# Mutations in a minibinder against the glucose-specific EIIA component

The target is the PTS system glucose-specific EIIA component of Buchnera aphidicola.

Target sequence: MNIKKQCILSPITGIVQNIYNIKNTVISQKKIIIHSNKKIIVSPCNGKIKNYSSKKIEFLIQSEYGAKILIKNKLFKKKHQKYTVVSMNKEFVSTCTGKILFVIHNANSNNEPIHILTTIKITCKKEISDPKKKLYKTQAGLTILAYI

Starting binder sequence: MKMSFKEFFKNLKKYIKELKKLKKKPLSKISIKELQKLMKAVLDLEEFFEENTDKIEKKIGEKGYNKIDRKFDKMLDDFAKLEQQVQKAKKQ

A model of the two together, with the target as the first chain:
Amino acid sequence: MNIKKQCILSPITGIVQNIYNIKNTVISQKKIIIHSNKKIIVSPCNGKIKNYSSKKIEFLIQSEYGAKILIKNKLFKKKHQKYTVVSMNKEFVSTCTGKILFVIHNANSNNEPIHILTTIKITCKKEISDPKKKLYKTQAGLTILAYI
Amino acid sequence: MKMSFKEFFKNLKKYIKELKKLKKKPLSKISIKELQKLMKAVLDLEEFFEENTDKIEKKIGEKGYNKIDRKFDKMLDDFAKLEQQVQKAKKQ
Repeated sequence: MNIKKQCILSPITGIVQNIYNIKNTVISQKKIIIHSNKKIIVSPCNGKIKNYSSKKIEFLIQSEYGAKILIKNKLFKKKHQKYTVVSMNKEFVSTCTGKILFVIHNANSNNEPIHILTTIKITCKKEISDPKKKLYKTQAGLTILAYI
Repeated sequence: MKMSFKEFFKNLKKYIKELKKLKKKPLSKISIKELQKLMKAVLDLEEFFEENTDKIEKKIGEKGYNKIDRKFDKMLDDFAKLEQQVQKAKKQ
């Protein structure tokens, strides 16, 4: 009989640059940094949005199994590049795995990509289990980052 | 648990000082319970910070916001390392 755990999925398609773990008797925390040139950021889990910032391109989600997932995005663009952020969400609404949280539109016609550094910080009183395979590349809404 | 922004900044300064004091103590004199209590308090502050990011940035600017964000990361790392050192020292 399999014990179901909540999967925390990648919010963005990209390449994993760093993984940091902190564990002590009070909490477990996992921080994953992903470099991407993609435009779509999705919800990593089922839960409720506790904080939302279009300015920072940032969400805090309280998951169904007691984890908090902070998703932060930093854009790296050339001075002439312009972008808009489209969000379909706000504070205190429910979200589900794979739901689109942000779309970043490059306003320039030259199609030069804007690079994104996405930080996913998972905080939980329970142990955070690693996926079986080492993380190297991610697909938004598909790649498992952690089990809770 | 609600907290004012004034209380947030006051408590952050207080807990930074308390962690510095703990780090100066001999490992044999550090209570695991005291360390865990302080860590729980810092986690409550981090939760408030993460729930109020735009409002906090408006009050202290982008540079101030980033300093506090990094400070939380540093403090949590310090707690984990110190707890490990204390546990190792008490088992020897």

None of these binders has been made or assayed, and all structures and binding effects are computed predictions.

## The target's strands around N51 and K121

Step 1 makes E50D and E57Q in the starting design, the initial reference. Binder E50, in helix 2, forms a backbone hydrogen bond with target N51, rests on L70 and pairs with K121, while binder E57, in helix 3, pairs with target K55 and K56. Predicted binding is greatly reduced, so the reference stands. No reliable pose emerges, possibly because shortening one acid and neutralizing the other weakens their pairing with the lysines.

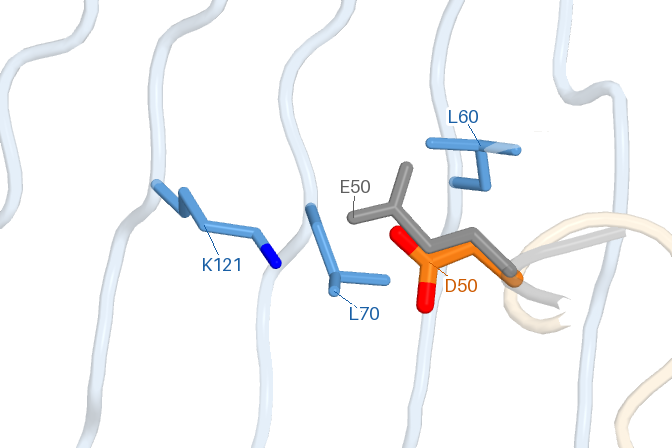
E50D is shown with the old side chain in gray, the new one in orange, and target L60, L70 and K121 in blue. Throughout, dashed lines are the polar contacts of just the one model drawn; the text counts only contacts that most of the models share.

Step 2 combines E46Y and T53H. Binder E46 forms a salt bridge with target K121, and binder T53 hydrogen-bonds to target N51 while lying against K56 and E58. The variant comes out far behind in the prediction. Its placement is uncertain, but lost charge or crowding by the new rings could be responsible.

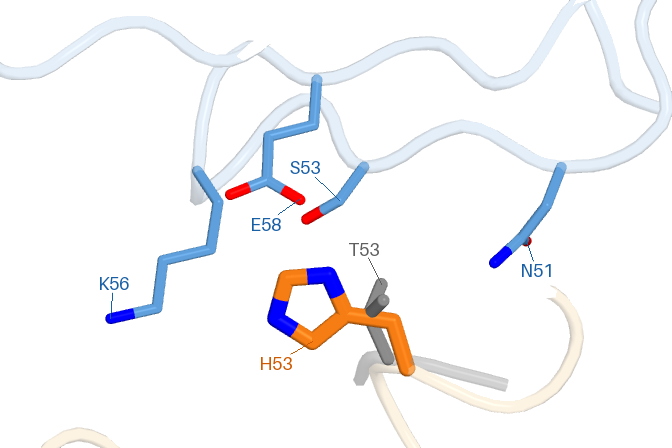
T53H is shown with target N51, S53, K56 and E58.

Step 3 introduces L43A, E51D, L76V and E83R. Binder L43 rests on target I27, and binder E83, in helix 4, hydrogen-bonds to the backbone and side chain of target T25. Binder E51 and L76 only graze the surface. Predicted binding is sharply reduced. The pose is unresolved, though alanine offers less packing and arginine cannot accept hydrogen bonds as glutamate does.

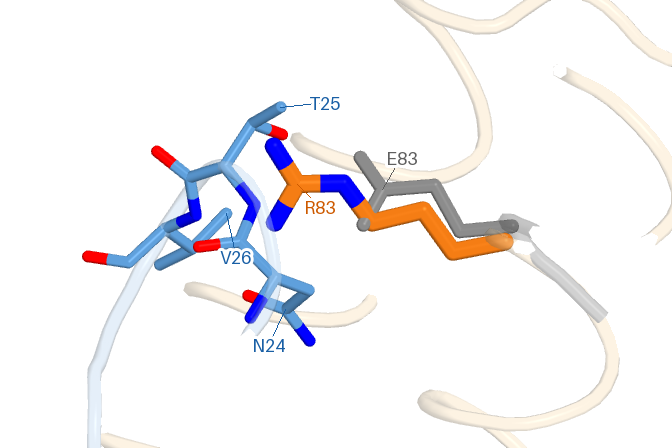
E83R is overlaid on the reference pose beside target N24, T25 and V26.

Step 4 pairs E50Q, at the acid facing target K121, with Y65E, at a helix 4 ring lying against target K56. The pair comes out behind in the prediction. Binder Q50 keeps its contacts with target N51 and L70 but loses the salt bridge. Binder E65 pairs with target K56 yet sits close to the target's acidic E58. That repulsion and the lost bridge may outweigh the gains, which include a bridge from binder D69 to target K121.

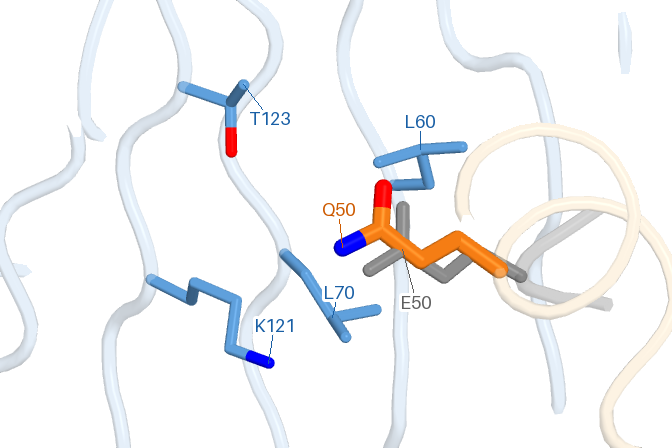
E50Q is shown with target L60, L70, K121 and T123.

Step 5 makes M39Q, L43F, E50K and N52D. Binder M39 covers target N24, V26 and I27, binder L43 shares I27, binder E50 pairs with target K121, and binder N52 brushes target N51. Predicted binding is much reduced, and no dependable complex is found. A lysine facing target K121 is a plausible liability, although it is not tested alone.

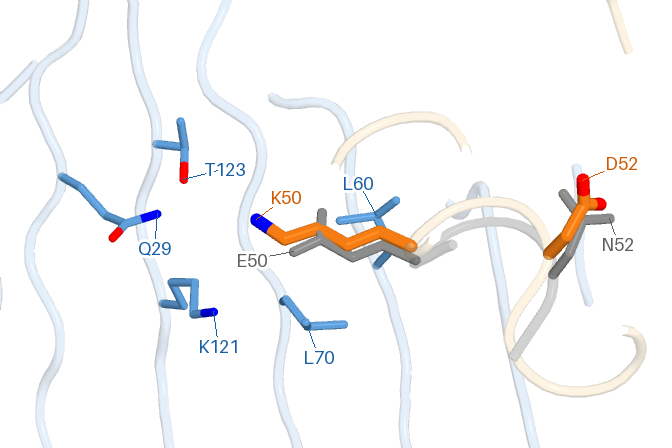
E50K and N52D are shown with target Q29, L60, L70, K121 and T123.

Step 6 brings together E51D, D54E, D69G and F79L. Binder D54 hydrogen-bonds to target S53 and binder D69 pairs with target K72, whereas binder E51 makes slight contact and F79 none that lasts. The prediction puts this variant far behind, without a settled pose. Glycine removes an acid and may loosen helix 4, but the other mutations could also contribute.

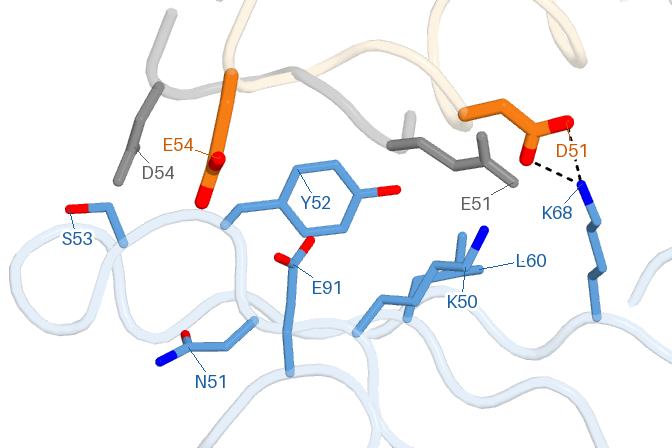
E51D and D54E are shown with target residues including K50, N51, S53 and K68.

Step 7 applies K40Y, E50I, D54H and D73E. Binder K40 touches target V26, binder D54 bonds to target S53, and binder E50 and D73 pair with target K121 and K31, respectively. Predicted binding is greatly reduced, leaving the starting design as the reference. With no trustworthy pose, the removal of acids from a lysine-rich interface is only a tentative explanation.

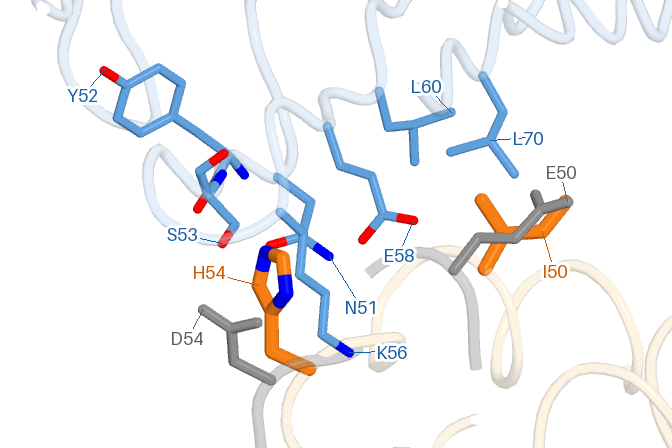
E50I and D54H are shown with target residues including N51, S53, L60 and L70.

## The target's T25 loop and N51 strand

Step 8 makes Q36N and E83S. Both original binder residues hydrogen-bond to target T25, and Q36 also leans on target V26. The variant comes out far behind in the prediction. Binder N36 keeps only the V26 contact, and binder S83 has no lasting partner. The shorter side chains probably cannot reach T25, despite retaining polar groups.

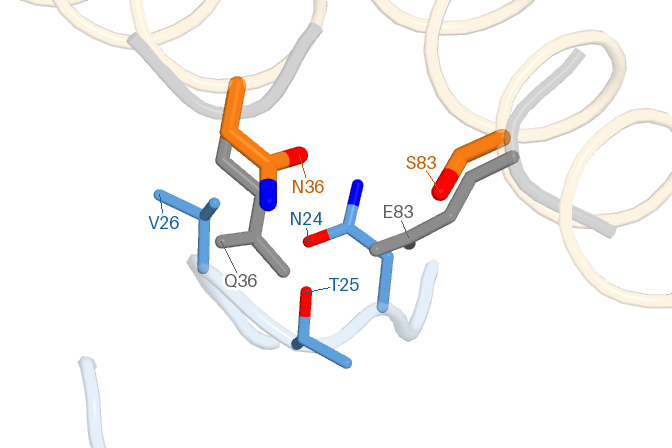
Q36N and E83S are shown with target N24, T25 and V26.

Step 9 combines M39R and E83N, changing the methionine over target N24, V26 and I27 and the glutamate bonded to target T25. Predicted binding is strongly reduced. The binder cannot be placed reliably, perhaps in part because charged arginine is poorly suited to a largely nonpolar patch.

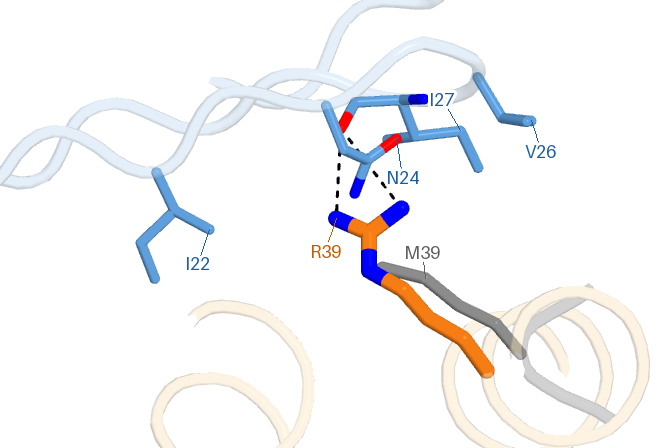
M39R is shown with target I22, N24, V26 and I27.

Step 10 introduces E51L and T53Q. Binder E51 skims target K50, N51 and L60, while binder T53 hydrogen-bonds to that same N51. This pair falls far behind in the prediction and yields no clear pose. Glutamine may be too long to reproduce threonine's bond, though its effect cannot be separated from the leucine's.

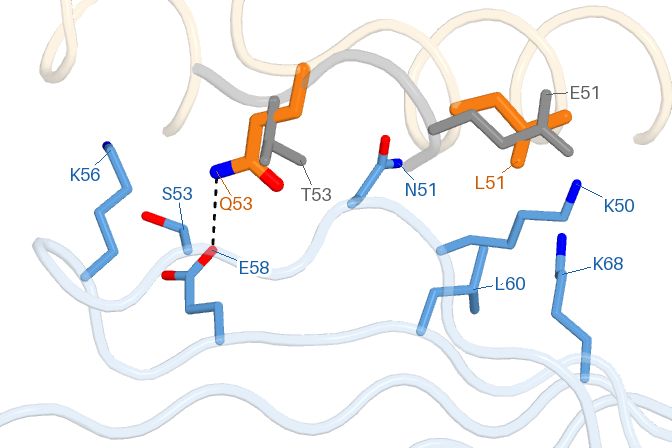
T53Q and E51L are shown with target residues including N51, K56, E58 and L60.

Step 11 makes E47Y, E51D, E57L and Y65W. Binder E47 lightly contacts target K68, and binder E51 is similarly peripheral. Binder E57 pairs with target K55 and K56, and binder Y65 lies against the latter. Predicted binding is greatly reduced. The modelled arrangement is too uncertain for contacts to explain why.

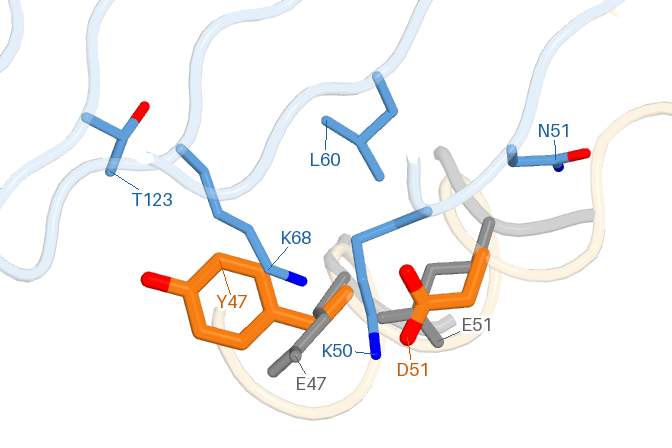
E51D and E47Y are shown with target K50, N51, L60, K68 and T123.

Step 12 pairs E46Y with E83H, replacing the glutamates that engage target K121 and T25. The variant lands far behind in the prediction, and the starting design remains the reference. No credible pose is available, but rigid rings may be poor substitutes for these flexible acids.

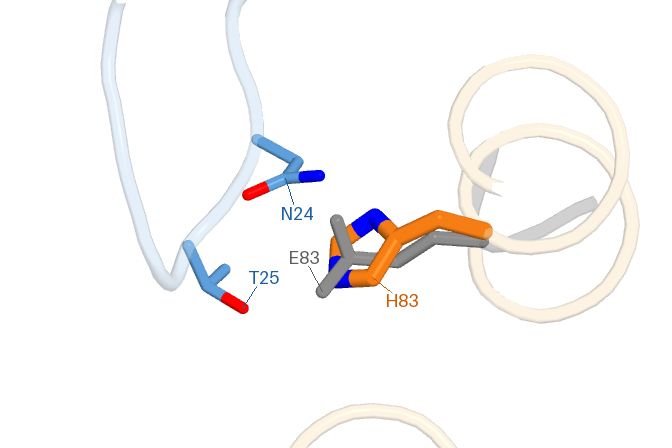
E83H is overlaid on the reference pose beside target N24 and T25.

## The target's I27 and its K55–K56 loop

Step 13 introduces L43Y and K58D. Binder L43 rests on target I27, while binder K58 has no persistent partner. Predicted binding is improved, and both mutations enter the reference. Binder Y43 keeps I27 and extends to target T123, and binder D58 just reaches target K55, although binder Q36 slips off target V26. The longer reach of tyrosine and the charge reversal near a lysine could each help.

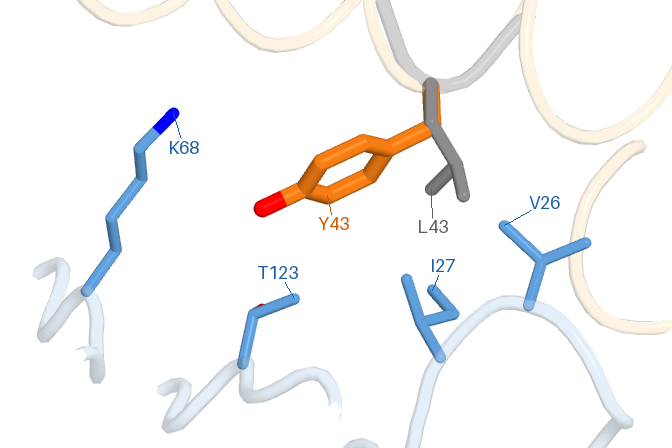
L43Y is shown with target V26, I27, K68 and T123.

Step 14 applies E46M, E57L, D69S and D77I. Binder E46 pairs with target K121, binder E57 with target K55 and K56, and binder D69 with target K72, while binder D77 grazes target I22. The variant comes out behind in the prediction and is set aside. Binder L57 lies against K55 and K56, binder S69 hydrogen-bonds to K72, and binder M46 and I77 make only glancing contact. These interactions probably do not compensate for losing the salt bridges together.

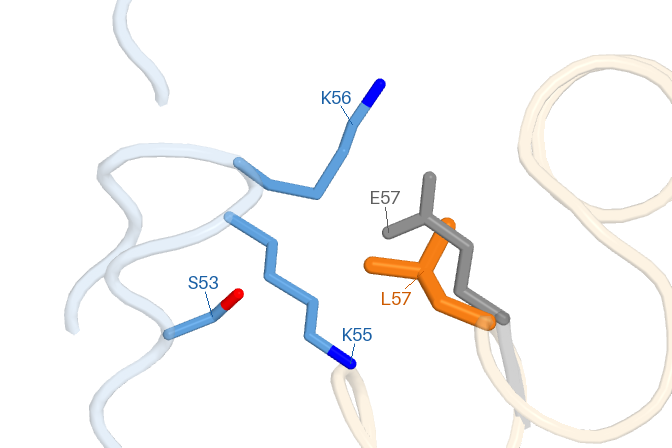
E57L is shown with target S53, K55 and K56.

Step 15 combines E57V, at the acid paired with target K55 and K56, and N66D, at a helix 4 position without a regular partner. It comes out ahead in the prediction and becomes the reference. Binder V57 nestles against both lysines, and binder D66 forms a salt bridge with K56. Binder T53 and D54 settle against target S53, and D54 gains a bond to the backbone of target S54. Position 57 may be able to give up its charge because another acid now serves K56, though neither mutation is tested alone.

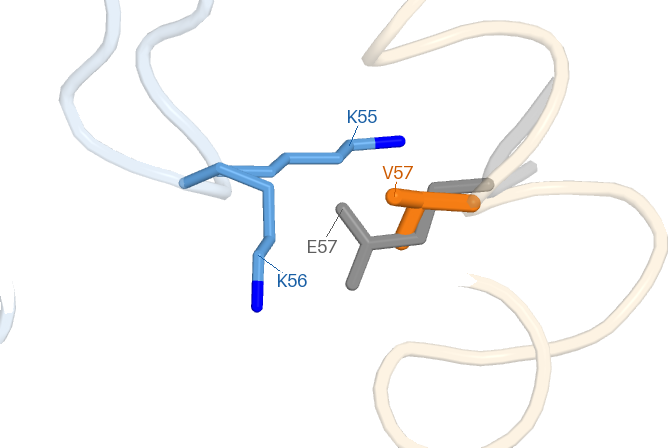
E57V is shown with target K55 and K56.

## The target's K68–K72 strand and the surrounding face

Step 16 makes E47D and E83N. Binder E47 now lies along target K68 and forms a salt bridge with it, while binder E83 holds the backbone and side chain of target T25. Predicted binding is reduced, and neither mutation is kept. Binder D47 retains the bridge without the packing. Binder N83 touches target N24 and still bonds to the T25 side chain, but loses its backbone. Shorter reach is a likely cost at either site.

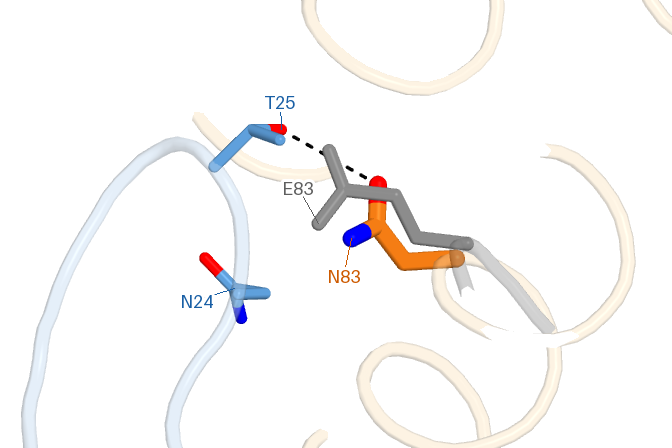
E83N is shown with target N24 and T25.

Step 17 introduces E46H and D69K at the acids paired with target K121 and K72. The prediction places the variant far behind, so the reference holds. Binder H46 hardly reaches K121, binder K69 sits near the like-charged K72, and binder D73 loses its bridge to target K31. Repulsion added to lost attraction probably accounts for the large drop.

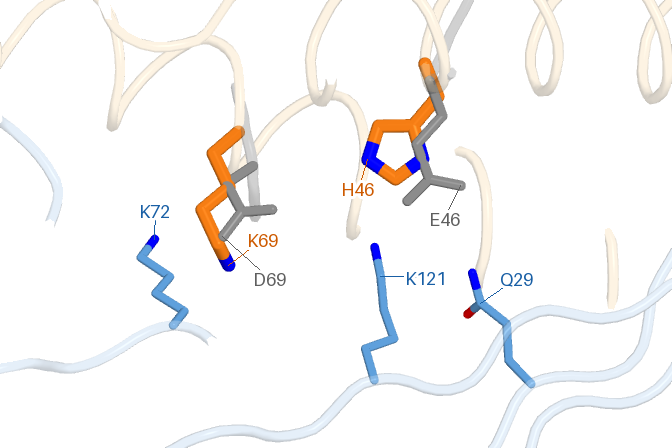
D69K and E46H are shown with target Q29, K72 and K121.

Step 18 applies E47M, E50Y, L76N and D77V. Binder E47 pairs with target K68, and binder E50 engages target N51, L70 and K121. Binder L76 and D77 skim target I22, with L76 also near target I27 and Q29. Predicted binding is improved, and all four mutations are carried forward.

Binder Y50 keeps the N51 and L70 contacts, adds target L60 and hydrogen-bonds to K121, which gains a salt bridge from binder D73. Binder M47 lies along K68, binder N76 and V77 both rest on I22, and N76 bonds to Q29. Tyrosine may suit position 50 because its ring covers the leucines while its hydroxyl serves the lysine, but the gain belongs to the whole set.

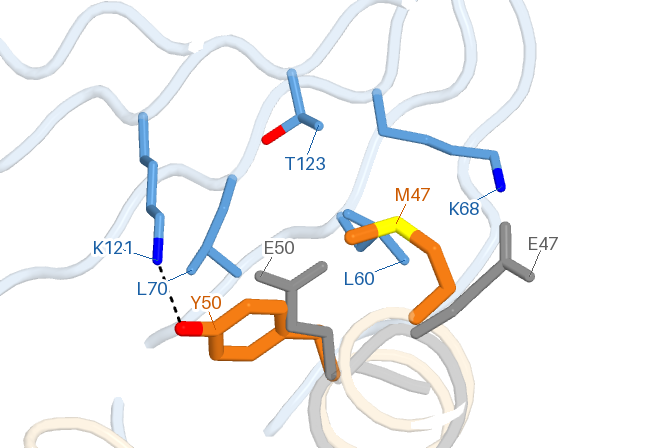
E50Y and E47M are shown with target L60, K68, L70, K121 and T123.

Step 19 makes Y50K, E51D, T53V and D54H. Binder Y50 spans target L60, L70 and K121, and binder E51 is peripheral. Binder T53 bonds to target N51, and binder D54 to target S53 and the backbone of S54 and K55. Predicted binding is greatly reduced, and the reference is retained.

The binder shifts, bringing its V53 and H54 onto target K50 and Y52 and its D51 into a salt bridge with target K68. Its new lysine lies near target K121, while binder Y43 loses target T123 and binder D58 loses the bridge it has formed with target K55. Repulsion and lost hydrogen bonds probably displace the binder, and the new contacts do not appear to compensate.

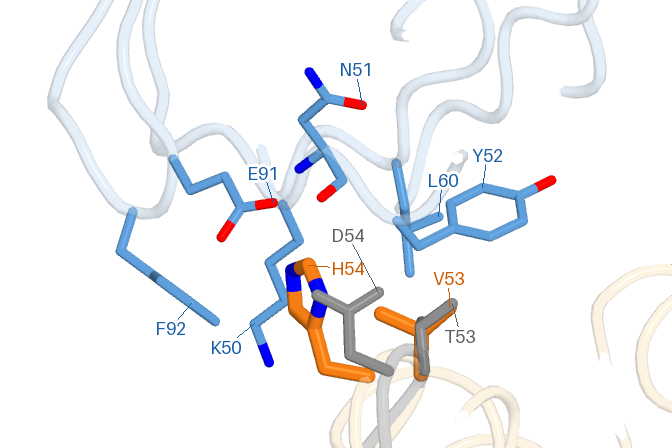
D54H and T53V are shown with target K50, N51, Y52, L60, E91 and F92, with the old binder overlaid on the new pose.

## The interface as a whole

The best design is the reference from step 18, carrying L43Y, E47M, E50Y, E57V, K58D, N66D, L76N and D77V. It comes out far ahead of the starting design in the prediction, and its interface is modelled with confidence.

Final binder sequence: MKMSFKEFFKNLKKYIKELKKLKKKPLSKISIKELQKLMKAVYDLEMFFYENTDKIVDKIGEKGYDKIDRKFDKMNVDFAKLEQQVQKAKKQ

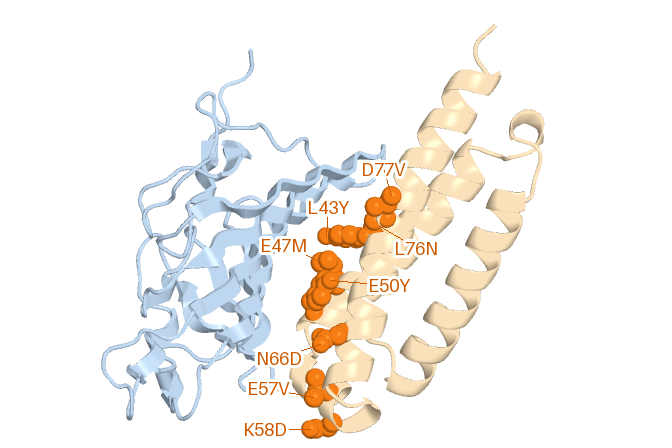
The final complex has the target in pale blue, the binder in pale orange, and side chains that differ from the start as orange spheres.

The predictions favor a binder that meets the target's lysines with acids. Binder E46 and D73 pair with target K121, D73 also with target K31, and binder D58, D66 and D69 with target K55, K56 and K72, respectively. Not every lysine contact needs a charge, since binder M47 and V57 lie against lysines through nonpolar side chains.

On the hydrophobic patches, the predictions favor binder M39 on target V26, tyrosine at binder position 43 over target I27, and tyrosine at position 50 over target L60 and L70. Binder N76 and V77 cover target I22. The preferred hydrogen-bonding side chains are compact at binder T53 and D54, along target N51 to K55, and long at binder E83, which reaches the backbone of target T25.

Because every step combines mutations, preferences at single positions remain inferences. With that limit, the predictions argue against lysine at binder positions 50 and 69, an acid at position 65 beside target E58, shorter side chains facing target T25, and replacing binder E46, T53, D54, D69 or E83.